# Fitting a helical minibinder to a PIN-family toxin

The starting design was an 81-residue minibinder modelled against a putative PIN-family toxin component of a toxin-antitoxin system from Archangiaceae.

Target sequence: MPPSPPTPQAPLSLILDTNVVLDLLLFNDPLARGLSEALSVDKLIAWADRDTLTELERVLTFRDFPREGVNRHALLERYRGLVRLAPEATAPVAGVPRCRDRSDQKFLELAARTGAHWLVSKDRQVLSLADRRGLPFEILSLRQASARLAGFSG

Starting binder sequence: SDEEERRRVRRNKRKAFETWKDTMLDRGLLEEDIDEDEAADLFEEWLRRYEEKVGGTDFLYKLSRAELSLFFRLAHEEYFQ

Predicted starting complex, target first:
């Protein structure tokens, strides 16, 4: 029997912090363009859970939102269509560092629980953890993630 | 208690300042090596200008970091550019 053709590699999987999501969906930041394109053609898996979706919803419904004319419900629905919903946490995952900003702990925990390859963040407190030994995932800035994706296409 | 409340307010004011600074650094609007006291002075001036154009800022101390990040970015684009 001839050997089977190579099995397709599982897609790269990642967690996006809320500010990266906003760059993708609200600000259309040029740095996020490659990431957005890769997600839309299913080259990447982005995980979310109830807590991260709740944070995005809360941010998008913020009462003192200084920009009128933004359809915030449609943005949330677009994001729900781009992500996969992770199973609920049943126990803490070992090896997850504690972030100084407790509101970001949910992204670290989600990355570990899903086995994600990357946590993409704009938060300097999260990024300061990138060099910790034994992390079960890589922590990348949006710029770093964008550069990595550009290398894949080349 | 009153002492616990004062600590919470100080913590929230610091969170707002640090989030503003990170937002402005990310946008290239502050020097990467800016002195902490200089950044704090610029933040107070930013708040003063916002209050002159828009309104009070006490609501900032009730916001999460994610809400603050979004607010500072949108407010800067809407009222300072």
């Amino acid at each position: 029997m001839p050997p089977s053709p190579p099995t397709p590699q599982a897609p790269l999987s990642l967690i996006l912090d809320t500010n990266v999501v906003l760059d993708l969906l609200l600000f259309n930041d040029p740095l996020a363009r490659g990431l957005s394109e890769a997600l839309s053609v299913d080259k990447l898996i982005a995980w979310a859970d109830r807590d991260t979706l709740t944070e995005l919803e809360r941010v998008l419904t913020f009462r003192d939102f200084p920009r009128e004319g933004v359809n915030r419900h449609a943005l949330l629905e677009r994001y729900r269509g781009l992500v996969r919903l992770a199973p609920e946490a049943t126990a803490p995952v070992a090896g997850v560092p504690r972030c100084r900003d407790r509101s970001d702990q949910k992204f670290l925990e989600l990355a570990a629980r899903t086995g994600a390859h990357w946590l993409v963040s704009k938060d300097r407190q999260v990024l300061s953890l990138a060099d910790r030994r034994g992390l079960p995932f890589e922590i990348l800035s949006l710029r770093q993630a964008s550069a990595r994706l550009a290398g894949f296409s080349g | 208690s009153d002492e616990e409340e004062r600590r919470r307010v100080r913590r929230n004011k610091r969170k707002a300042f640090e989030t503003w600074k990170d937002t402005m650094l990310d946008r290239g609007l502050l020097e990467e090596d800016i002195d902490e006291d200089e950044a704090a002075d610029l933040f107070e001036e930013w708040l003063r200008r916002y209050e002159e154009k828009v309104g009070g800022t006490d609501f900032l101390y009730k916001l999460s970091r994610a809400e603050l990040s979004l607010f500072f970015r949108l407010a800067h684009e809407e009222y300072f550019q």

The binder's fourth helix made most of the contacts. Its Leu70, Phe71 and Leu74 covered a hydrophobic patch formed by target Leu22, Phe27, Val59 and the loop bearing Phe62, Phe65 and Pro66. Binder Arg65 and Arg73 paired with target aspartates, while acidic residues of the first helix met target Arg100, Lys122 and Arg124. All structures and binding effects described here were computed, and none was measured.

## Leu25Tyr/Arg73Leu

Binder Leu25, in the first helix, rested on target Arg124, while Arg73 paired with target Asp23 and touched Phe27. Predicted affinity fell steeply from that of the starting design. No reliable pose emerged, so the contacts could not explain the loss.

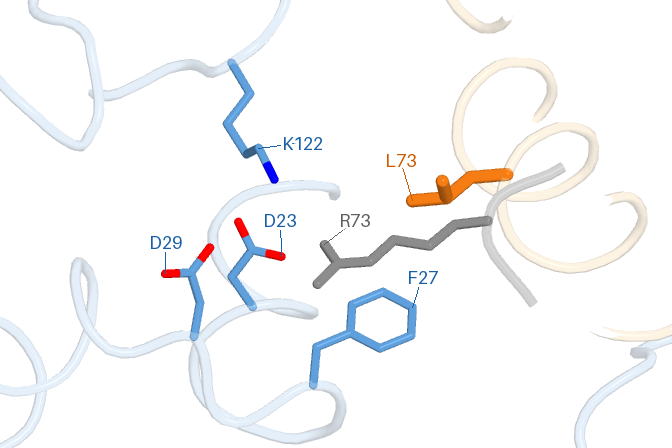
Arg73Leu near target Asp23, Phe27 and Lys122, with the old side chain gray, the new one orange and target residues blue. In every panel, a dashed line is a polar contact in that particular model; the text goes by what most predictions agree on, which may be fewer bonds.

## Phe71Trp/Ala75Met

Binder Phe71 lay against target Phe62 and Pro66, and Ala75 grazed Pro66. Modelled binding was worse than that of the starting design. Trp71 added target Phe65 and Met75 leaned on Pro66, but binder Phe59 left target Asp64. The extra bulk may have crowded this loop.

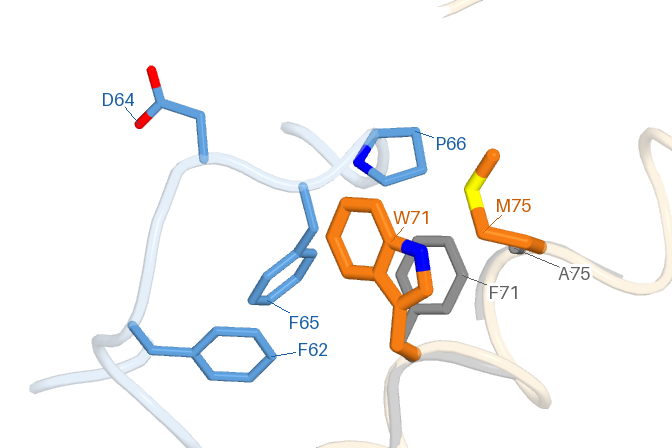
Phe71Trp/Ala75Met beside target Phe62, Phe65 and Pro66.

## Ser69Tyr/Leu70Tyr/Glu78Gln

Binder Ser69 hydrogen-bonded to target Asn19, Leu70 sat in the hydrophobic patch, and Glu78 brushed target Pro66. Predicted affinity stood above that of the starting design, and all three mutations were kept.

Tyr69 spread across target Asn19, Leu22, Phe27 and Lys122 and hydrogen-bonded to Asp23. Tyr70 met target Leu22, Leu26, Val59 and Phe62, and Gln78 settled on Pro66. Tyrosine's broad ring and polar tip plausibly suited a surface where hydrophobic and charged groups adjoined, though the three contributions were not separated.

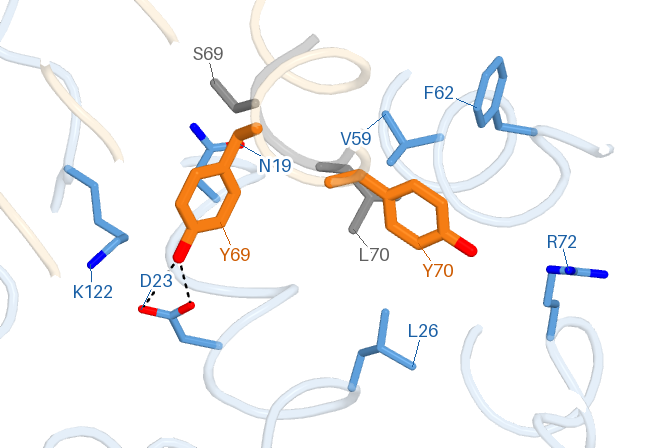
Ser69Tyr/Leu70Tyr among target Asn19, Asp23, Leu26, Val59 and Phe62.

## Tyr70His/Leu74Asp

Binder Tyr70 occupied the patch, and Leu74 touched target Phe27 and Arg67. With these mutations, affinity was expected to fall below that of the best design so far. His70 bonded to the backbone of target Val59 but lost Leu22 and Phe62, while Asp74 gave up Phe27 and formed a salt bridge with Arg67. The polar bonds apparently did not repay the lost packing.

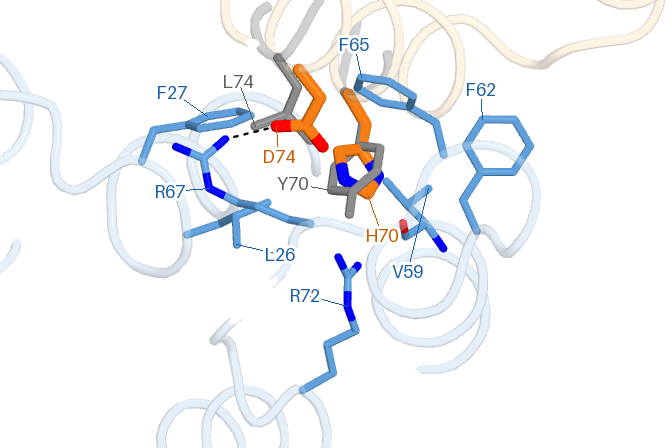
Tyr70His/Leu74Asp near target Phe27, Val59 and Arg67.

## Tyr69Met/Tyr70Phe

Binder Tyr69 bonded to target Asp23, and Tyr70 lay between target Leu22, Leu26, Val59 and Phe62. The mutations undermined the modelled interaction. Phe70 remained well packed, but Met69 lost target Leu22, Phe27 and the Asp23 bond. Hydrophobicity alone seemed a poor substitute for the two tyrosines.

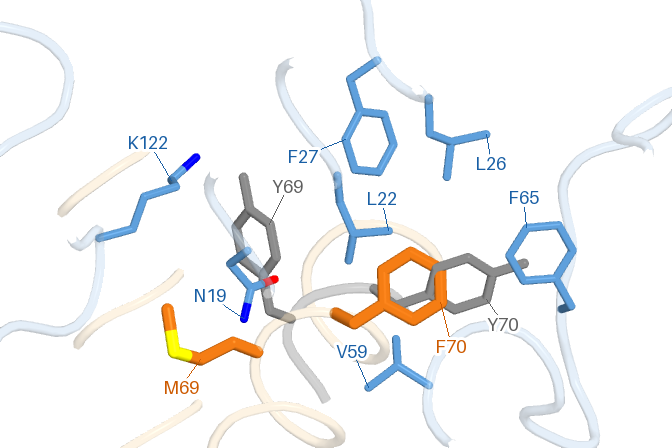
Tyr69Met/Tyr70Phe near target Asn19, Leu22, Phe27 and Val59.

## Phe59Tyr/Ala66Val/Tyr69Trp

Binder Phe59, in the third helix, touched target Phe62, Ala66 faced target Thr18 and Glu55, and Tyr69 bonded to target Asp23. The predicted result was much poorer binding. Tyr59 only skimmed target Asp64, Val66 added Val59, and Trp69 kept just Asn19 and Lys122. Larger side chains at 66 and 69 may have prevented the helix from seating closely.

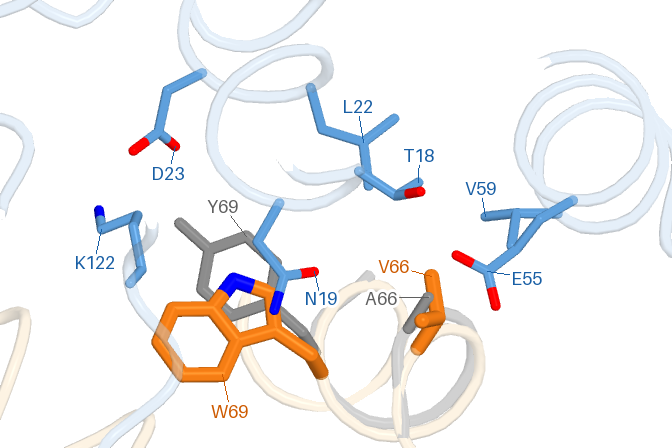
Ala66Val/Tyr69Trp near target Thr18, Asn19, Glu55 and Lys122.

## Glu67Trp/Tyr79Leu

Binder Glu67 touched target Val59 and paired with Arg58, while Tyr79 barely reached target Pro66. The affinity prediction went down. Trp67 gained target Phe62 and Leu79 met Phe65, but the salt bridge vanished and binder Tyr70 lost target Leu22. These losses may have outweighed the added packing.

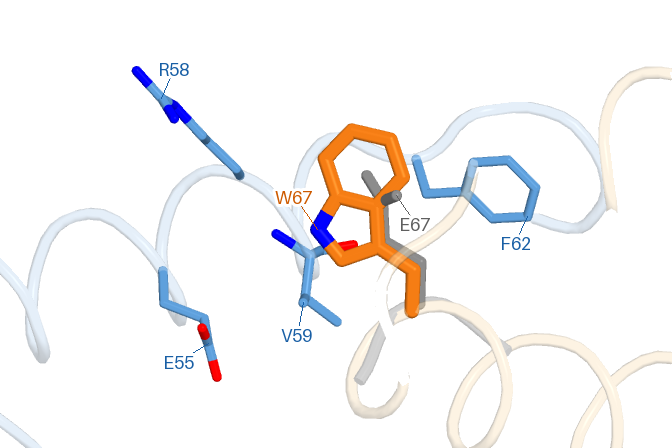
Glu67Trp beside target Arg58, Val59 and Phe62.

## Arg65Lys/Arg73Val

Binder Arg65 paired with target Asp101, Asp104 and Asp123, and Arg73 paired with target Asp23 while touching Phe27. Computed binding was better than that of the best design so far, and both mutations were carried forward.

Lys65 retained all three salt bridges, Val73 retained target Phe27, and binder Tyr69 gained a hydrogen bond to target Lys122. The salt bridge to Asp23 thus appeared dispensable. Removing Arg73 may also have eased repulsion from Lys122, which it had approached in some models.

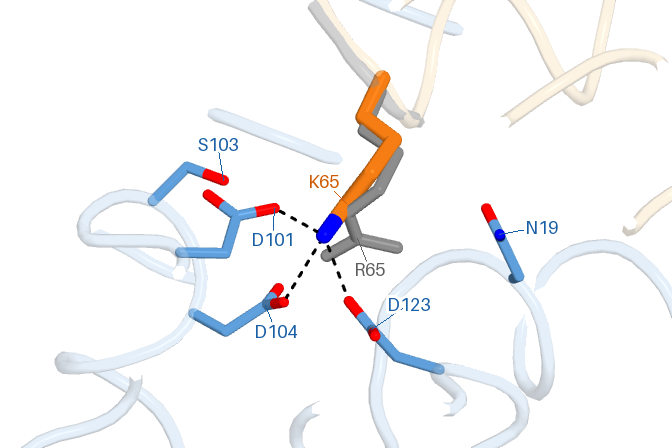
Arg65Lys facing target Asp101, Asp104 and Asp123.

## Tyr69Ser/Leu74Met

Binder Tyr69 bonded to target Asp23 and Lys122, and Leu74 contacted target Phe27, Phe65 and Arg67. Predicted affinity stood below that of the best design so far. Met74 held both phenylalanines, but Ser69 made only a hydrogen bond to target Asn19, probably leaving the surface beneath the former ring uncovered.

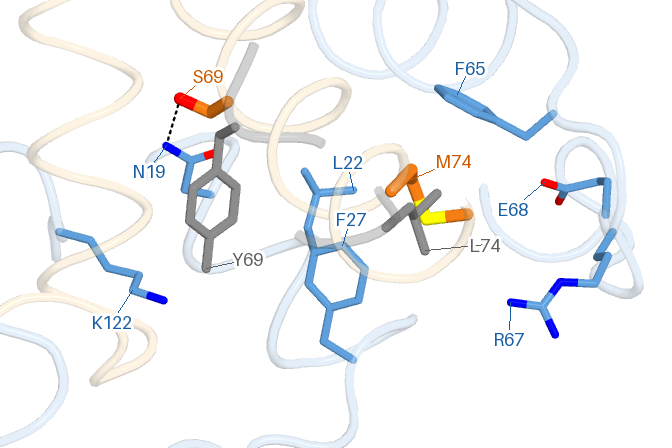
Tyr69Ser/Leu74Met near target Asn19, Phe27, Phe65 and Lys122.

## Leu74Met

Here only binder Leu74, lying against target Phe27, Phe65 and Arg67, was changed. Affinity was expected to rise, and Met74 was retained. It touched the same three residues, so the contacts gave no clear explanation, although flexible methionine may have fitted the aromatic rings better. The comparison also traced the preceding design's predicted loss to Tyr69Ser.

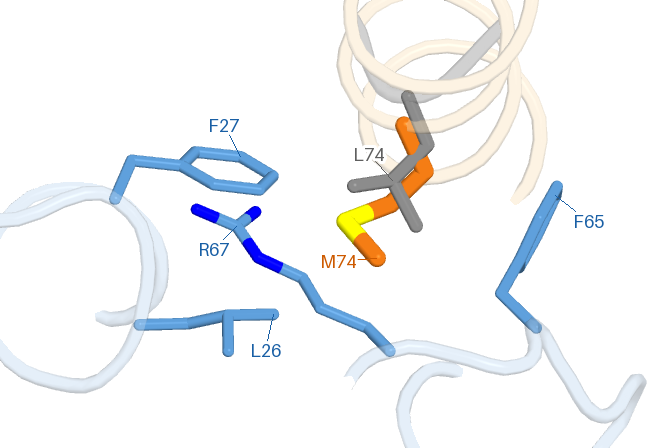
Leu74Met among target Leu26, Phe27, Phe65 and Arg67.

## Asp26Tyr/Tyr69Asp/Val73Leu

Binder Asp26 paired with target Lys122, Tyr69 bonded to target Asp23, and Val73 touched target Phe27. The modelled interaction was severely weakened, and no pose could be trusted. Asp69 would have replaced a well-packed ring with a negative charge beside target Asp23, but either accompanying mutation could also have contributed.

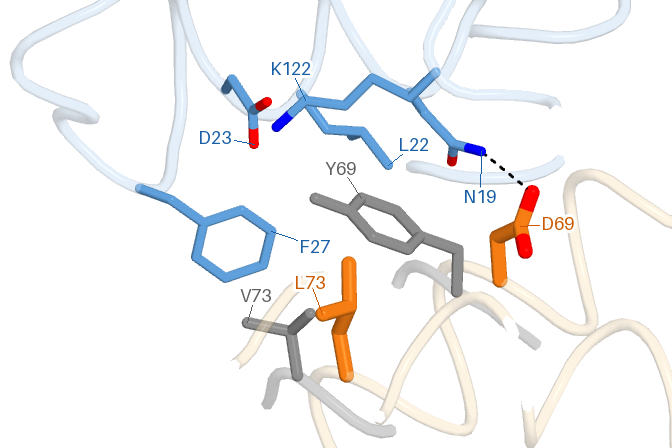
Tyr69Asp/Val73Leu near target Leu22, Asp23, Phe27 and Lys122.

## Phe59Tyr/Leu63Ala

Binder Phe59 now rested on target Arg63, and Leu63, in the loop before the fourth helix, touched target Phe62. The prediction was improved binding, and both mutations stayed.

Tyr59 contacted target Phe62 and Arg63, and Ala63 still reached Phe62. Binder Tyr70 gained a hydrogen bond to the backbone of target Arg63, and Ala75 met target Phe65. The smaller residue at 63 may have let the target loop settle closer. Tyr59 had earlier belonged to a much weaker prediction, so any benefit from it may have depended on its neighbors.

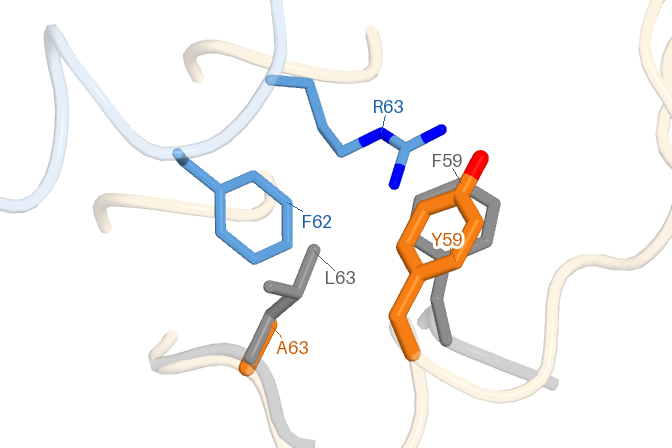
Phe59Tyr/Leu63Ala beside target Phe62 and Arg63.

## Ala75Asp

Binder Ala75 lay against target Phe65. With this single mutation, predicted affinity dropped. Asp75 found no lasting partner, and binder Tyr59 lost target Phe62. A carboxylate was probably ill suited to the spot beside the aromatic ring.

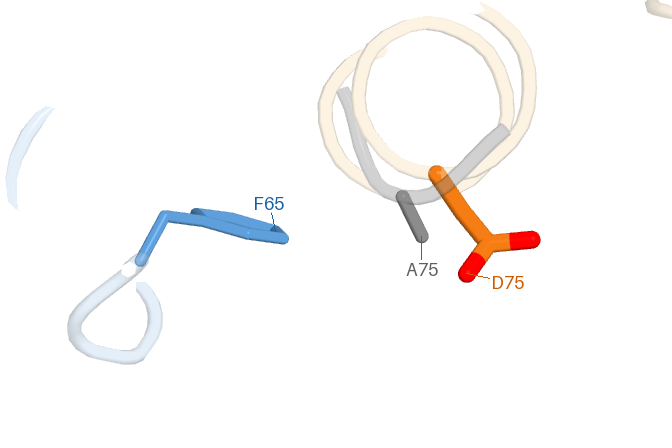
Ala75Asp beside target Phe65.

## Lys65Phe/Ala66Gly/Glu67Lys

Binder Lys65 engaged the three target aspartates, Ala66 touched target Thr18 and Glu55, and Glu67 lay on target Val59 and Phe62. Modelled binding was far worse than that of the best design so far, with no dependable pose. Plausible causes included the loss of Lys65's salt bridges, glycine loosening the helix, and a new positive charge near target Arg58.

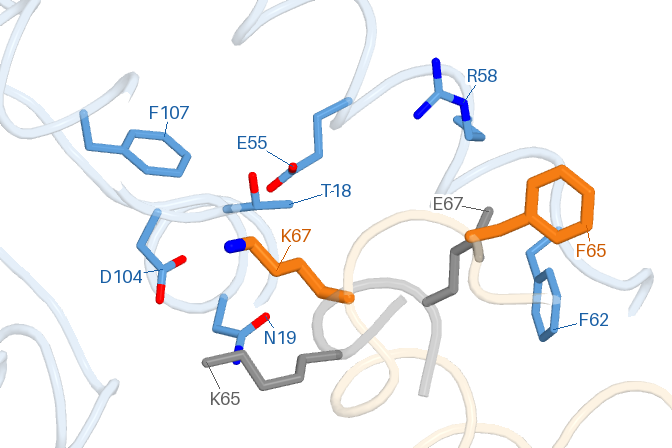
Lys65Phe/Glu67Lys laid onto the earlier design's pose, near target Glu55, Arg58, Phe62 and Asp104.

## Tyr50Phe/Tyr70Lys/Val73Ala

Binder Tyr50, in the second helix, grazed target Phe65, Tyr70 filled the patch, and Val73 touched target Phe27. Predicted affinity stood far below that of the best design so far. Phe50 rested on Phe65 and Ala73 kept Phe27. Lys70 bonded to the target backbone at Val59, Leu60 and Phe62 but lost Leu22 and Phe65. Burying a charge in place of a ring was a likely cost.

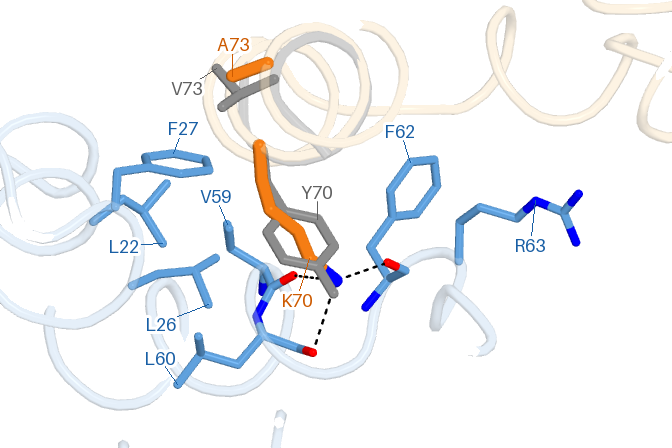
Tyr70Lys/Val73Ala near target Leu22, Phe27, Val59 and Phe62.

## Phe71Ile/Met74Phe

Binder Phe71 contacted target Phe62, Arg63 and Phe65, while Met74 contacted target Leu26, Phe27 and Phe65. Affinity was expected to fall sharply. Ile71 lost Arg63, Phe74 kept only Phe65, and binder Tyr70 lost its backbone bond. Both replacements were hydrophobic, which suggested that shape mattered as much as character.

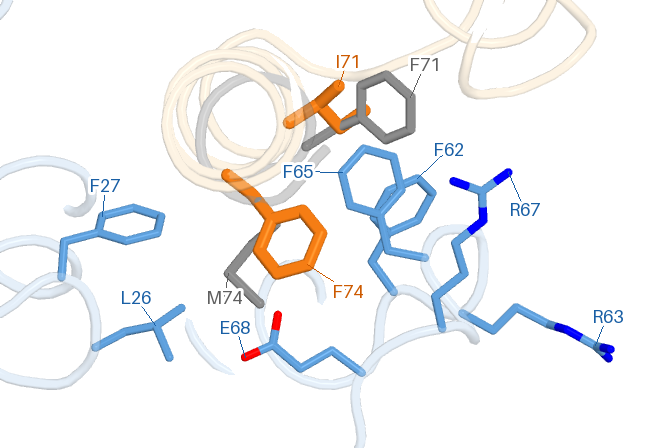
Phe71Ile/Met74Phe near target Leu26, Phe27, Phe62 and Phe65.

## Tyr70Arg/Tyr79Gln

Binder Tyr70 occupied the patch and bonded to the backbone of target Arg63, while Tyr79 leaned on target Phe65. The mutations weakened the computed interaction. Arg70 made backbone bonds and paired with target Glu68, but lost Leu22 and Phe65 and approached the like-charged Arg72. Gln79 made no stable contact. Again, polar bonds seemed not to replace aromatic packing.

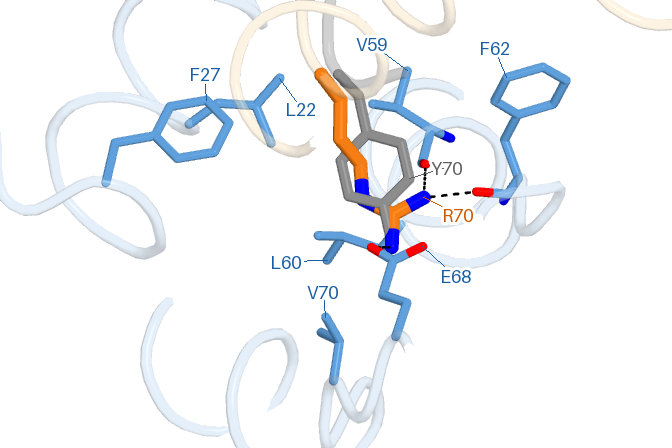
Tyr70Arg among target Leu22, Phe27, Val59, Phe62 and Glu68.

## Tyr70Leu/Ala75Asn

Binder Tyr70 touched target Leu22, Leu26, Val59 and Phe65, and Ala75 also touched Phe65. The predicted outcome was poorer binding. Leu70 reached target Phe27 but lost Leu22, Leu26 and the backbone bond, while Asn75 had no persistent contact. Leucine probably filled the site less completely, and asparagine, like aspartate, seemed too polar beside Phe65.

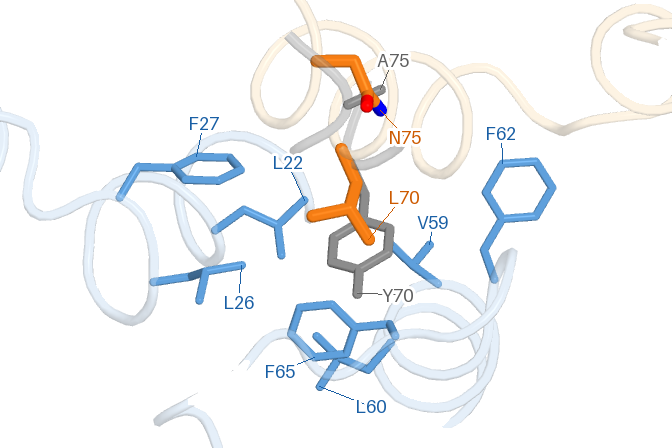
Tyr70Leu/Ala75Asn near target Leu22, Phe27, Val59 and Phe65.

## What the target wanted

The best design overall carried Phe59Tyr/Leu63Ala/Arg65Lys/Ser69Tyr/Leu70Tyr/Arg73Val/Leu74Met/Glu78Gln. Its interface was modelled with confidence, and its predicted binding was far stronger than that of the starting design.

Final binder sequence: SDEEERRRVRRNKRKAFETWKDTMLDRGLLEEDIDEDEAADLFEEWLRRYEEKVGGTDYLYKASKAELYYFFVMAHEQYFQ

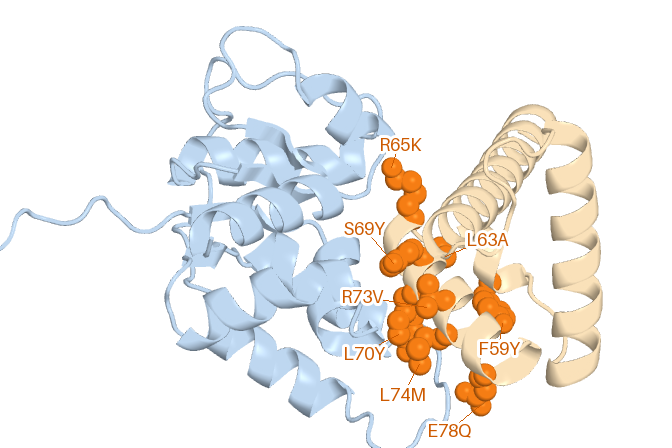
The final complex, with the target pale blue, the binder pale orange and side chains differing from the start as orange spheres.

The predictions favored a fourth helix built around two tyrosines. Binder Tyr69 combined packing with hydrogen bonds to target Asp23 and Lys122, and Tyr70 filled the hydrophobic patch while bonding to the loop backbone. Every design that replaced either was predicted to bind less well, although each also carried other mutations.

Around this pair, the models favored binder Phe71 and flexible Met74 against the target's phenylalanines, compact Val73 on target Phe27, and alanines at 66 and 75. Binder position 65 suited a positive charge, with lysine reaching target Asp101, Asp104 and Asp123. At the margins, binder Tyr59 and Ala63 together suited the target loop, while Asp22 and Asp26 paired with target Arg124 and Lys122.

The predictions argued against charges at binder positions 69, 70 and 74, polar side chains at 75, and bulk added merely to gain contacts. They favored close-fitting hydrophobic side chains over the patch, with charge kept to its rim.